Mutating a minibinder against a Pleistophoridae ribosomal protein

The binder covers a mostly helical surface where hydrophobic side chains lie beside lysines and arginines. That surface belongs to the target, a ribosomal protein eL8/eL30/eS12/Gadd45 domain-containing protein from Pleistophoridae.

Target sequence: MTEQVYAPIIDDTFTLKDAITQVLKISSSNNKLKCGIRQVTKTLLRSDAKMVFISKEIDDKYRAVVVGLSKKSGVPVVVIESGDELADMAQLGRTTLADVKKMPKCSAVAVTDFVKHSVGRTYIEQMMSKGKLGMVE

Starting binder, 68 residues: SDDWFTRMMEVAGSGEFMRLGAEMMDIEDEPSKAERIRRGKRLLRQIPESEPELRQIVREEIEIMEAQ

Computed backbone of the complex, before any changes:
């Protein structure tokens, strides 16, 4: 695998939300995205998760399960402000002119495979390393 | 019961749910009926008598597995 040199974020319109949307779109388009607390929990139990996203609106008991399993597996957990925003980011990866479907609402999403390098993935990793990404501790 | 995941989450403390829920999901994925039942009964024995709602949830799932 060839490691890409970090590209600077030159365009002032590329945001963290754009980065997350890009990562989720790539994984979703390749059937590597799991949505919903049950599927995310199963993915974590099988050690298949690479990164987990939850909304602040997640039920506290669901949050405790996801966070606990993620800590055991060394899987980063990213916090999104709302479930609507998380669902929108996951749905934005599925745009077709003739067959627009809404993803089911979900308060938790797991990436099982990033599939390929992307500017969005690099952006997220940089923000995590700088402590500038809402993370569950 | 049809939805042990939701029921268990409602009645368990978060640490208990992490342990019990994870094991229940793993049991569901076991392809051997006999092994699912054996693991379910073992899990039931680990739940203290002071948690009758949790015990009932697991007991009902074992009954479902036995009827399959």
């Amino acid at each position: 695998m060839t490691e890409q040199v970090y590209a600077p974020i030159i365009d002032d319109t590329f945001t963290l939300k754009d980065a997350i949307t890009q990562v989720l779109k790539i994984s979703s388009s390749n059937n590597k995205l799991k949505c919903g607390i049950r599927q995310v929990t199963k993915t974590l139990l099988r050690s298949d998760a690479k990164m987990v996203f939850i909304s602040k609106e997640i039920d506290d008991k669901y949050r405790a399960v996801v966070v606990g399993l993620s800590k055991k597996s060394g899987v980063p957990v990213v916090v999104i402000e709302s479930g609507d925003e998380l669902a929108d980011m996951a749905q934005l990866g599925r745009t077709t002119l003739a067959d627009v479907k809404k993803m089911p609402k979900c308060s938790a999403v797991a990436v099982t495979d990033f599939v390929k390098h992307s500017v969005g993935r690099t952006y997220i990793e940089q923000m995590m390393s700088k402590g500038k990404l809402g993370m569950v501790e | 019961s049809d939805d042990w995941f939701t029921r268990m989450m409602e009645v368990a403390g978060s640490g208990e749910f992490m342990r019990l829920g994870a094991e229940m999901m793993d049991i569901e994925d076991e392809p051997s009926k006999a092994e699912r039942i054996r693991r379910g009964k073992r899990l039931l024995r680990q739940i203290p008598e002071s948690e009758p709602e949790l015990r009932q949830i697991v007991r009902e799932e074992i009954e479902i597995m036995e009827a399959q």

All structures and binding effects here are computed, not measured, and may be mistaken. Each candidate carries mutations in the binder and is compared with the incumbent, the best design so far.

1. Is the candidate with Phe5 to Glu and Ala22 to Phe an improvement or a regression? Prediction: a regression. In the incumbent, Phe5 on helix 1 rests against target Ile37 and Arg38, while Ala22 on helix 2 grazes target Leu45. The candidate has no reliable pose, but a charged glutamate plausibly replaces that hydrophobic contact poorly.

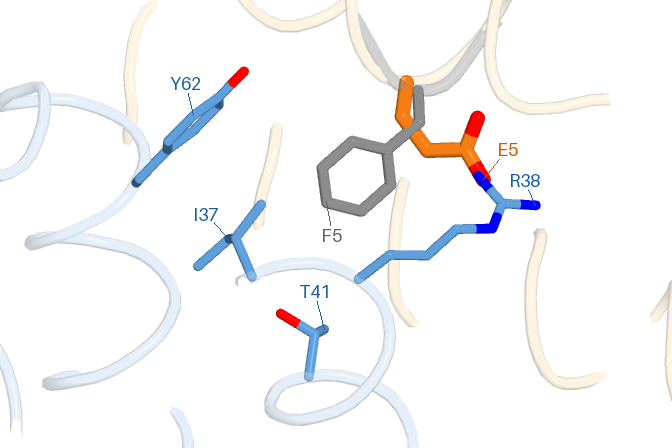
Phe5 to Glu, overlaid on the incumbent's pose near target Ile37 and Arg38, with the old side chain gray, the new orange and target residues blue. Dashes in these pictures mark polar contacts in a single prediction; the discussion ignores those that don't recur across predictions.

2. What is the expected binding outcome of Phe17 to Ile with Ala22 to Ile? Prediction: probably unchanged binding. Phe17, on helix 2, lies against target Val65. Both positions stay hydrophobic, which may explain the tolerance, though the new pose is uncertain. The incumbent stays.

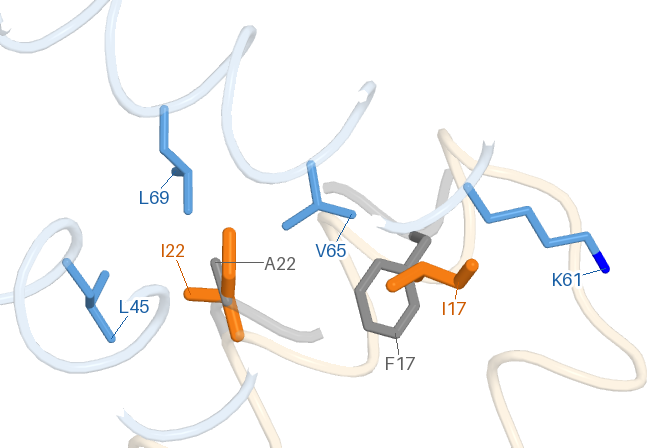
Phe17 to Ile and Ala22 to Ile, with target Leu45, Val65 and Leu69.

3. Do Glu10 to Ala and Glu28 to Lys confer improved recognition of the target? Prediction: no, recognition worsens. Glu10, on helix 1, only brushes target Lys61, but Glu28, on helix 2, forms a salt bridge with target Arg38. Lysine there could turn attraction into repulsion, although no dependable pose shows it.

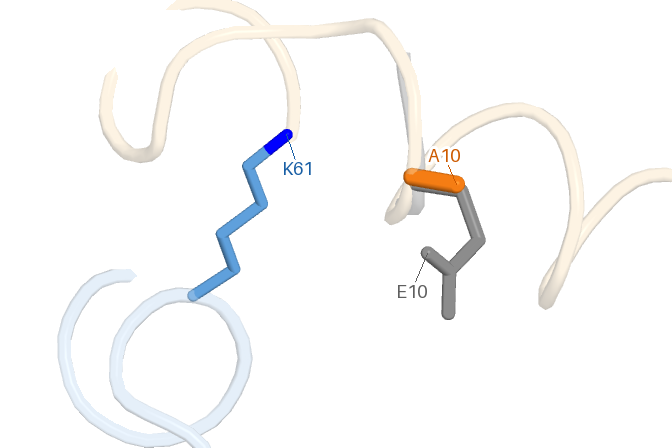
Glu10 to Ala, overlaid on the incumbent's pose beside target Lys61.

4. Is the candidate with Trp4 to Tyr and Phe17 to Met worse at binding? Prediction: yes, it is worse. Trp4, on helix 1, has only a glancing contact with target Arg38, and methionine could still offer Val65 a hydrophobic partner. With the pose unresolved, the contacts do not explain the decline.

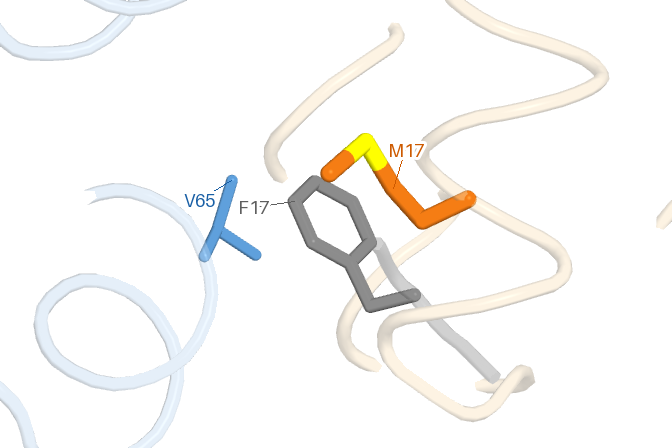
Phe17 to Met, with target Val65.

5. Do Phe5 to Gly and Ala22 to Tyr strengthen the binder's hold? Prediction: no, binding gets weaker. Glycine removes the ring that meets target Ile37 and Arg38 and may loosen helix 1, while tyrosine could crowd target Leu45. No clear pose emerges to separate these possibilities.

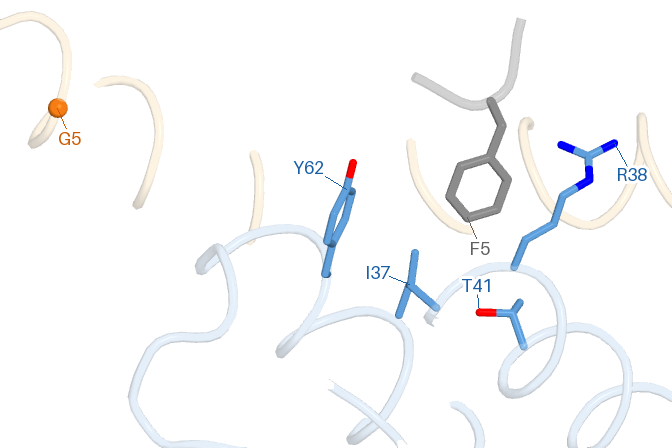
Phe5 to Gly, overlaid on the incumbent's pose near target Ile37 and Arg38.

6. Are Phe5 to Asn, Met9 to Gly, Glu28 to Asp and Asp29 to Glu together an improvement or a regression? Prediction: a regression, with no settled pose. Helix 1 gives up both the Phe5 ring and the Met9 side chain that meets target Tyr62. The acid swaps on helix 2 keep their charge but could misalign the salt bridges from Glu28 to target Arg38 and from Asp29 to target Lys42 and Arg46.

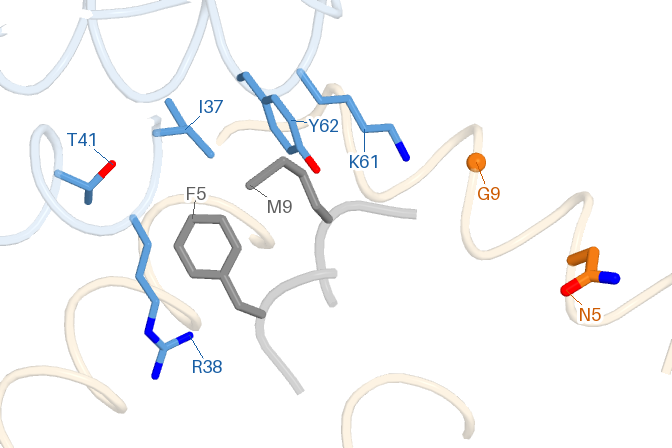
Phe5 to Asn and Met9 to Gly, overlaid on the incumbent's pose near target Ile37, Arg38 and Tyr62.

7. What binding outcome is expected from Met18 to Leu with Glu28 to Pro? Prediction: probably diminished binding. Met18, on helix 2, contacts target Leu69, and leucine is a conservative substitute. Proline is the likelier culprit, since it cannot pair with target Arg38 and tends to disrupt helices, but the candidate cannot be placed reliably.

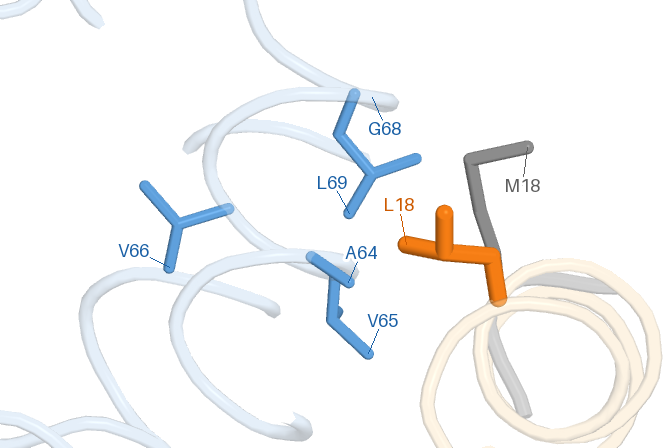
Met18 to Leu, overlaid on the incumbent's pose near target Val65 and Leu69.

8. Do Phe17 to Tyr and Met25 to Gln improve recognition? Prediction: no, it worsens. Met25, on helix 2, nestles against target Thr41, Lys42 and Leu45. Both mutations put polar groups into hydrophobic contacts, a plausible cost, though the resulting pose is doubtful.

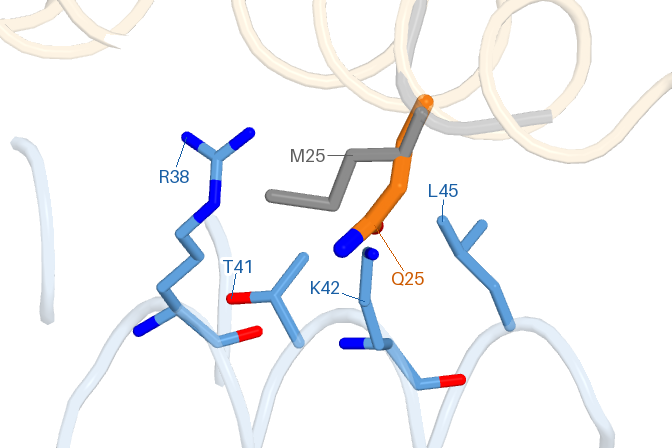
Met25 to Gln, overlaid on the incumbent's pose near target Thr41, Lys42 and Leu45.

9. Is the candidate with Thr6 to Asn and Met25 to Phe worse at binding? Prediction: no, it is far better. On helix 1, Thr6 merely skims target Tyr62, whereas Asn6 hydrogen-bonds to it. Phe25 lies against target Arg38, Lys42 and Leu45 and adds a backbone hydrogen bond to Arg46. A broad ring probably suits leucine and the hydrocarbon stems of the basic residues, though neither mutation is tested alone. This candidate becomes the incumbent.

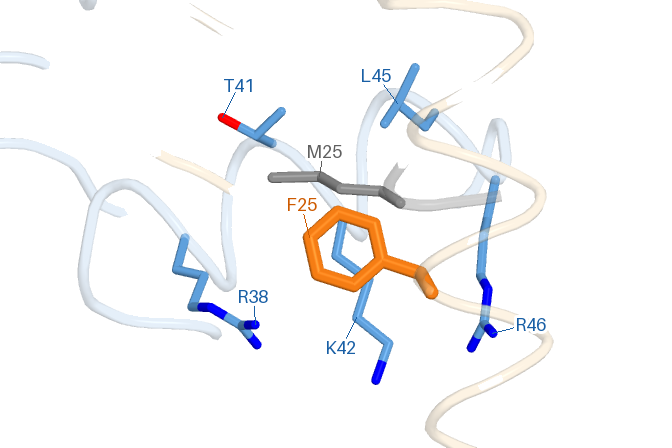
Met25 to Phe, with target Arg38, Lys42, Leu45 and Arg46.

10. Do Phe25 to Asn and Asp26 to Met strengthen the hold on the target? Prediction: no, binding gets much weaker. The candidate trades the ring for a small polar group and removes the acid that pairs with target Arg46. Either loss on helix 2 could matter, and no trustworthy pose remains.

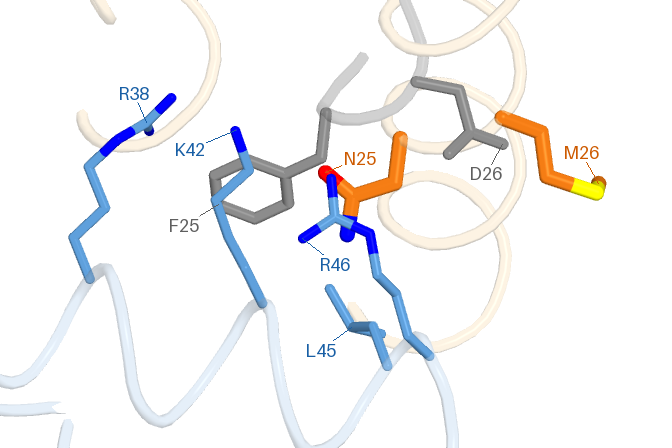
Phe25 to Asn and Asp26 to Met, with target Arg38, Lys42, Leu45 and Arg46.

11. Is Glu10 to Arg with Ala22 to Gln an improvement or a regression? Prediction: an improvement. In this incumbent Glu10 forms a salt bridge with target Lys61, which Arg10 only grazes; Gln22, like alanine, just brushes target Leu45. Elsewhere, binder Met9 gains target Ile37, and binder Ser14 gains target Gly68 and Leu69, while the Asn6 and Phe25 hydrogen bonds disappear. The benefit may come from this repacking, since the mutated residues' own contacts do not explain it. Both mutations carry forward.

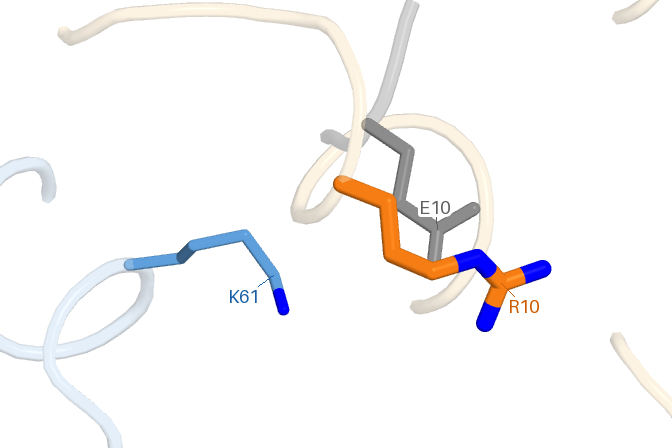
Glu10 to Arg, with target Lys61.

12. What is the expected binding outcome of Phe5 to Val, Gly13 to Lys, Ser14 to Gln and Glu28 to Asp? Prediction: probably much diminished binding, without a credible pose. Valine offers less surface to target Ile37, Arg38 and Thr41, and aspartate has less reach toward Arg38. Binder Gly13, in a loop near target Val65, and Ser14, on helix 2 against target Gly68 and Leu69, may lack room for long replacements.

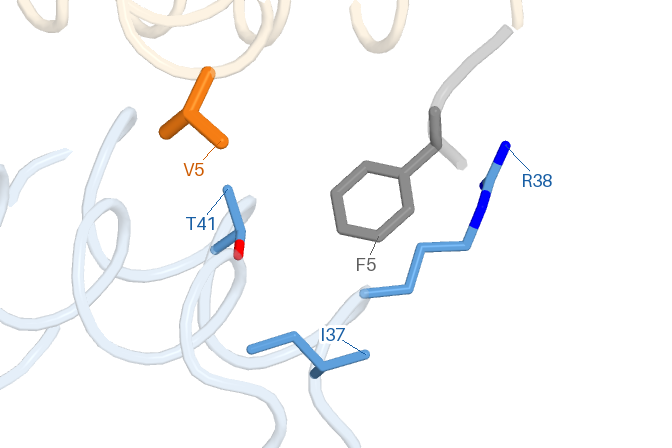
Phe5 to Val, overlaid on the incumbent's pose near target Ile37, Arg38 and Thr41.

13. Do Ser14 to Ala, Phe17 to Met, Arg19 to Val and Gly40 to Ala confer improved recognition? Prediction: yes, recognition improves. Ala14 keeps target Gly68 and Leu69, Met17 keeps target Thr41 and Val65, and binder Arg10 gains a salt bridge with target Asp59. Positions 19 (helix 2) and 40 (helix 3) make no lasting target contact before or after. The alanines may steady their helices, but no single mutation can be credited; Met17 also appears in the less favorable candidate 4. All four carry forward.

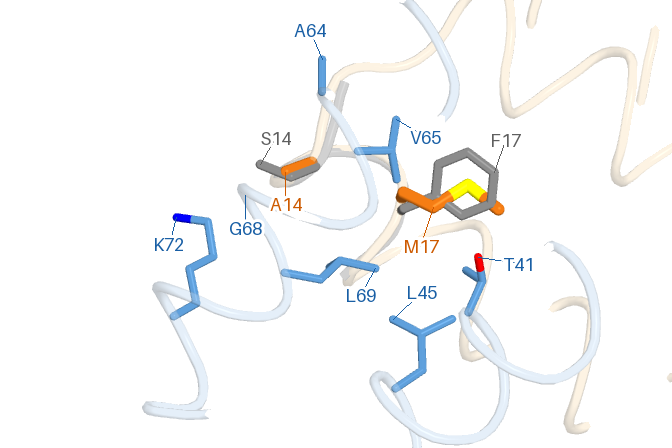
Ser14 to Ala and Phe17 to Met, with target Thr41, Val65, Gly68 and Leu69.

14. Is the candidate with Asp3 to Ala, Arg10 to Tyr, Phe25 to Leu and Asp26 to Asn worse at binding? Prediction: yes, far worse. Binder Asp3 (in a loop), Arg10 and Asp26 lose their salt bridges to target Arg38, Asp59 and Arg46, respectively. Tyr10 rests on target Asp59, Lys61 and Tyr62, Leu25 exchanges Arg38 for Arg46, and binder Asp2 pairs with Arg38. These gains apparently cannot offset the lost charge pairs and the hydrophobic contacts shed by binder Phe5, Met9 and Ala14.

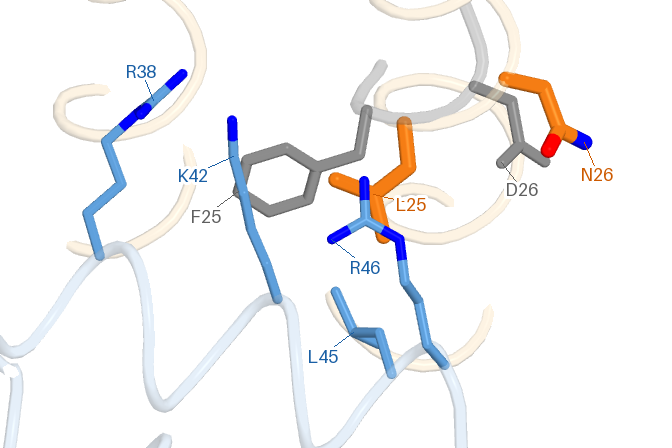
Phe25 to Leu and Asp26 to Asn, with target Arg38, Lys42, Leu45 and Arg46.

15. Do Phe5 to Leu and Glu28 to Asp strengthen binding? Prediction: no, binding gets weaker. Leu5 retains target Arg38 and Thr41 but loses Ile37. Asp28 preserves the salt bridge to Arg38, while binder Asp3 loses its own. New contacts from binder Asp2 to Arg38 and Gln22 to target Leu45 seem insufficient, suggesting that hydrophobic reach matters at position 5.

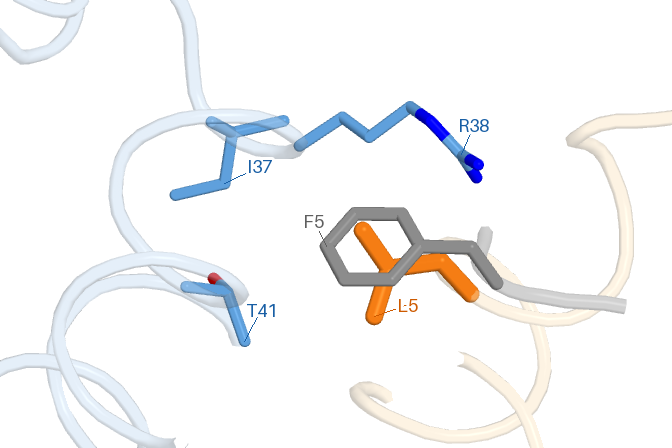
Phe5 to Leu, with target Ile37, Arg38 and Thr41.

16. Is Phe5 to Ser with Gly21 to Ala an improvement or a regression? Prediction: a large regression. Ser5 has no lasting target contact. On helix 2, Gly21 skims target Leu45, and Ala21 also brushes Thr41 and Val65. The pose shifts, and the salt bridges of binder Asp3 and Arg10 vanish. Losing the ring, crowding from the added methyl, or both could be responsible.

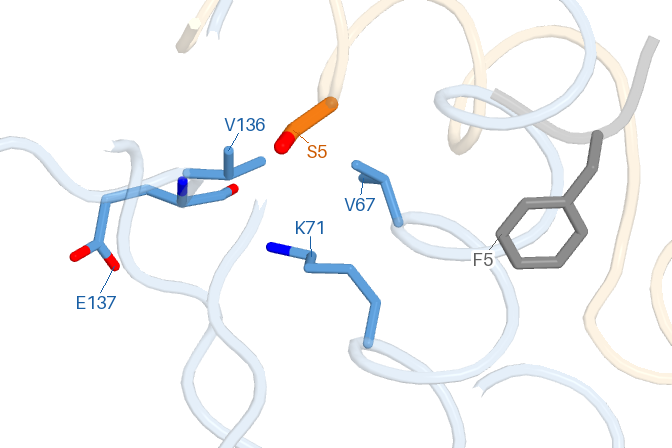
Phe5 to Ser, with the old binder overlaid on the new pose and target Val67, Lys71, Val136 and Glu137 drawn.

Candidate 13 is the best overall, predicted to bind far better than the starting design, with a confidently modelled interface.

Final binder: SDDWFNRMMRVAGAGEMMVLGQEMFDIEDEPSKAERIRRAKRLLRQIPESEPELRQIVREEIEIMEAQ

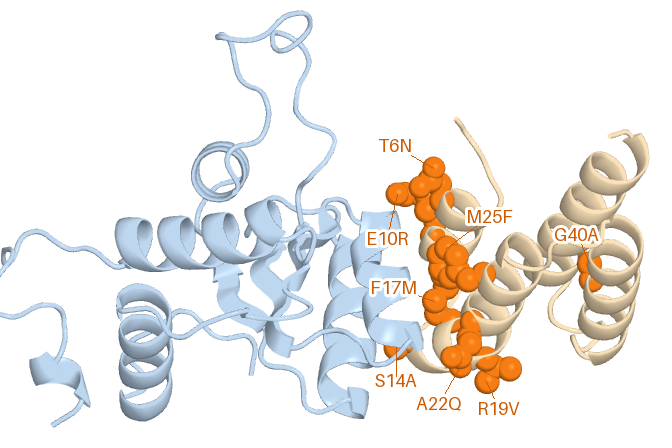
The final complex, with the target pale blue, the binder pale orange and side chains that differ from the start as orange spheres.

Against this target, the predictions favor a hydrophobic center edged with charge pairs. Binder Phe5 covers target Ile37, Arg38 and Thr41, and Phe25 covers target Arg38, Lys42 and Leu45. Binder Met9, Met17 and Met18 supply flexible hydrophobic side chains across target Ile37, Thr41, Tyr62, Val65, Leu69 and Lys72, with a small residue at 14 against target Gly68. The favored acids are binder Asp3 and Glu28 for target Arg38, Asp26 for Arg46, and Asp29 for Lys42 and Arg46, while binder Arg10 meets target Asp59.

The predictions argue against smaller or polar replacements for either phenylalanine, removing those acids, and adding bulk at binder positions 13 and 14. Because mutations always come in combinations, these preferences are inferences rather than isolated effects.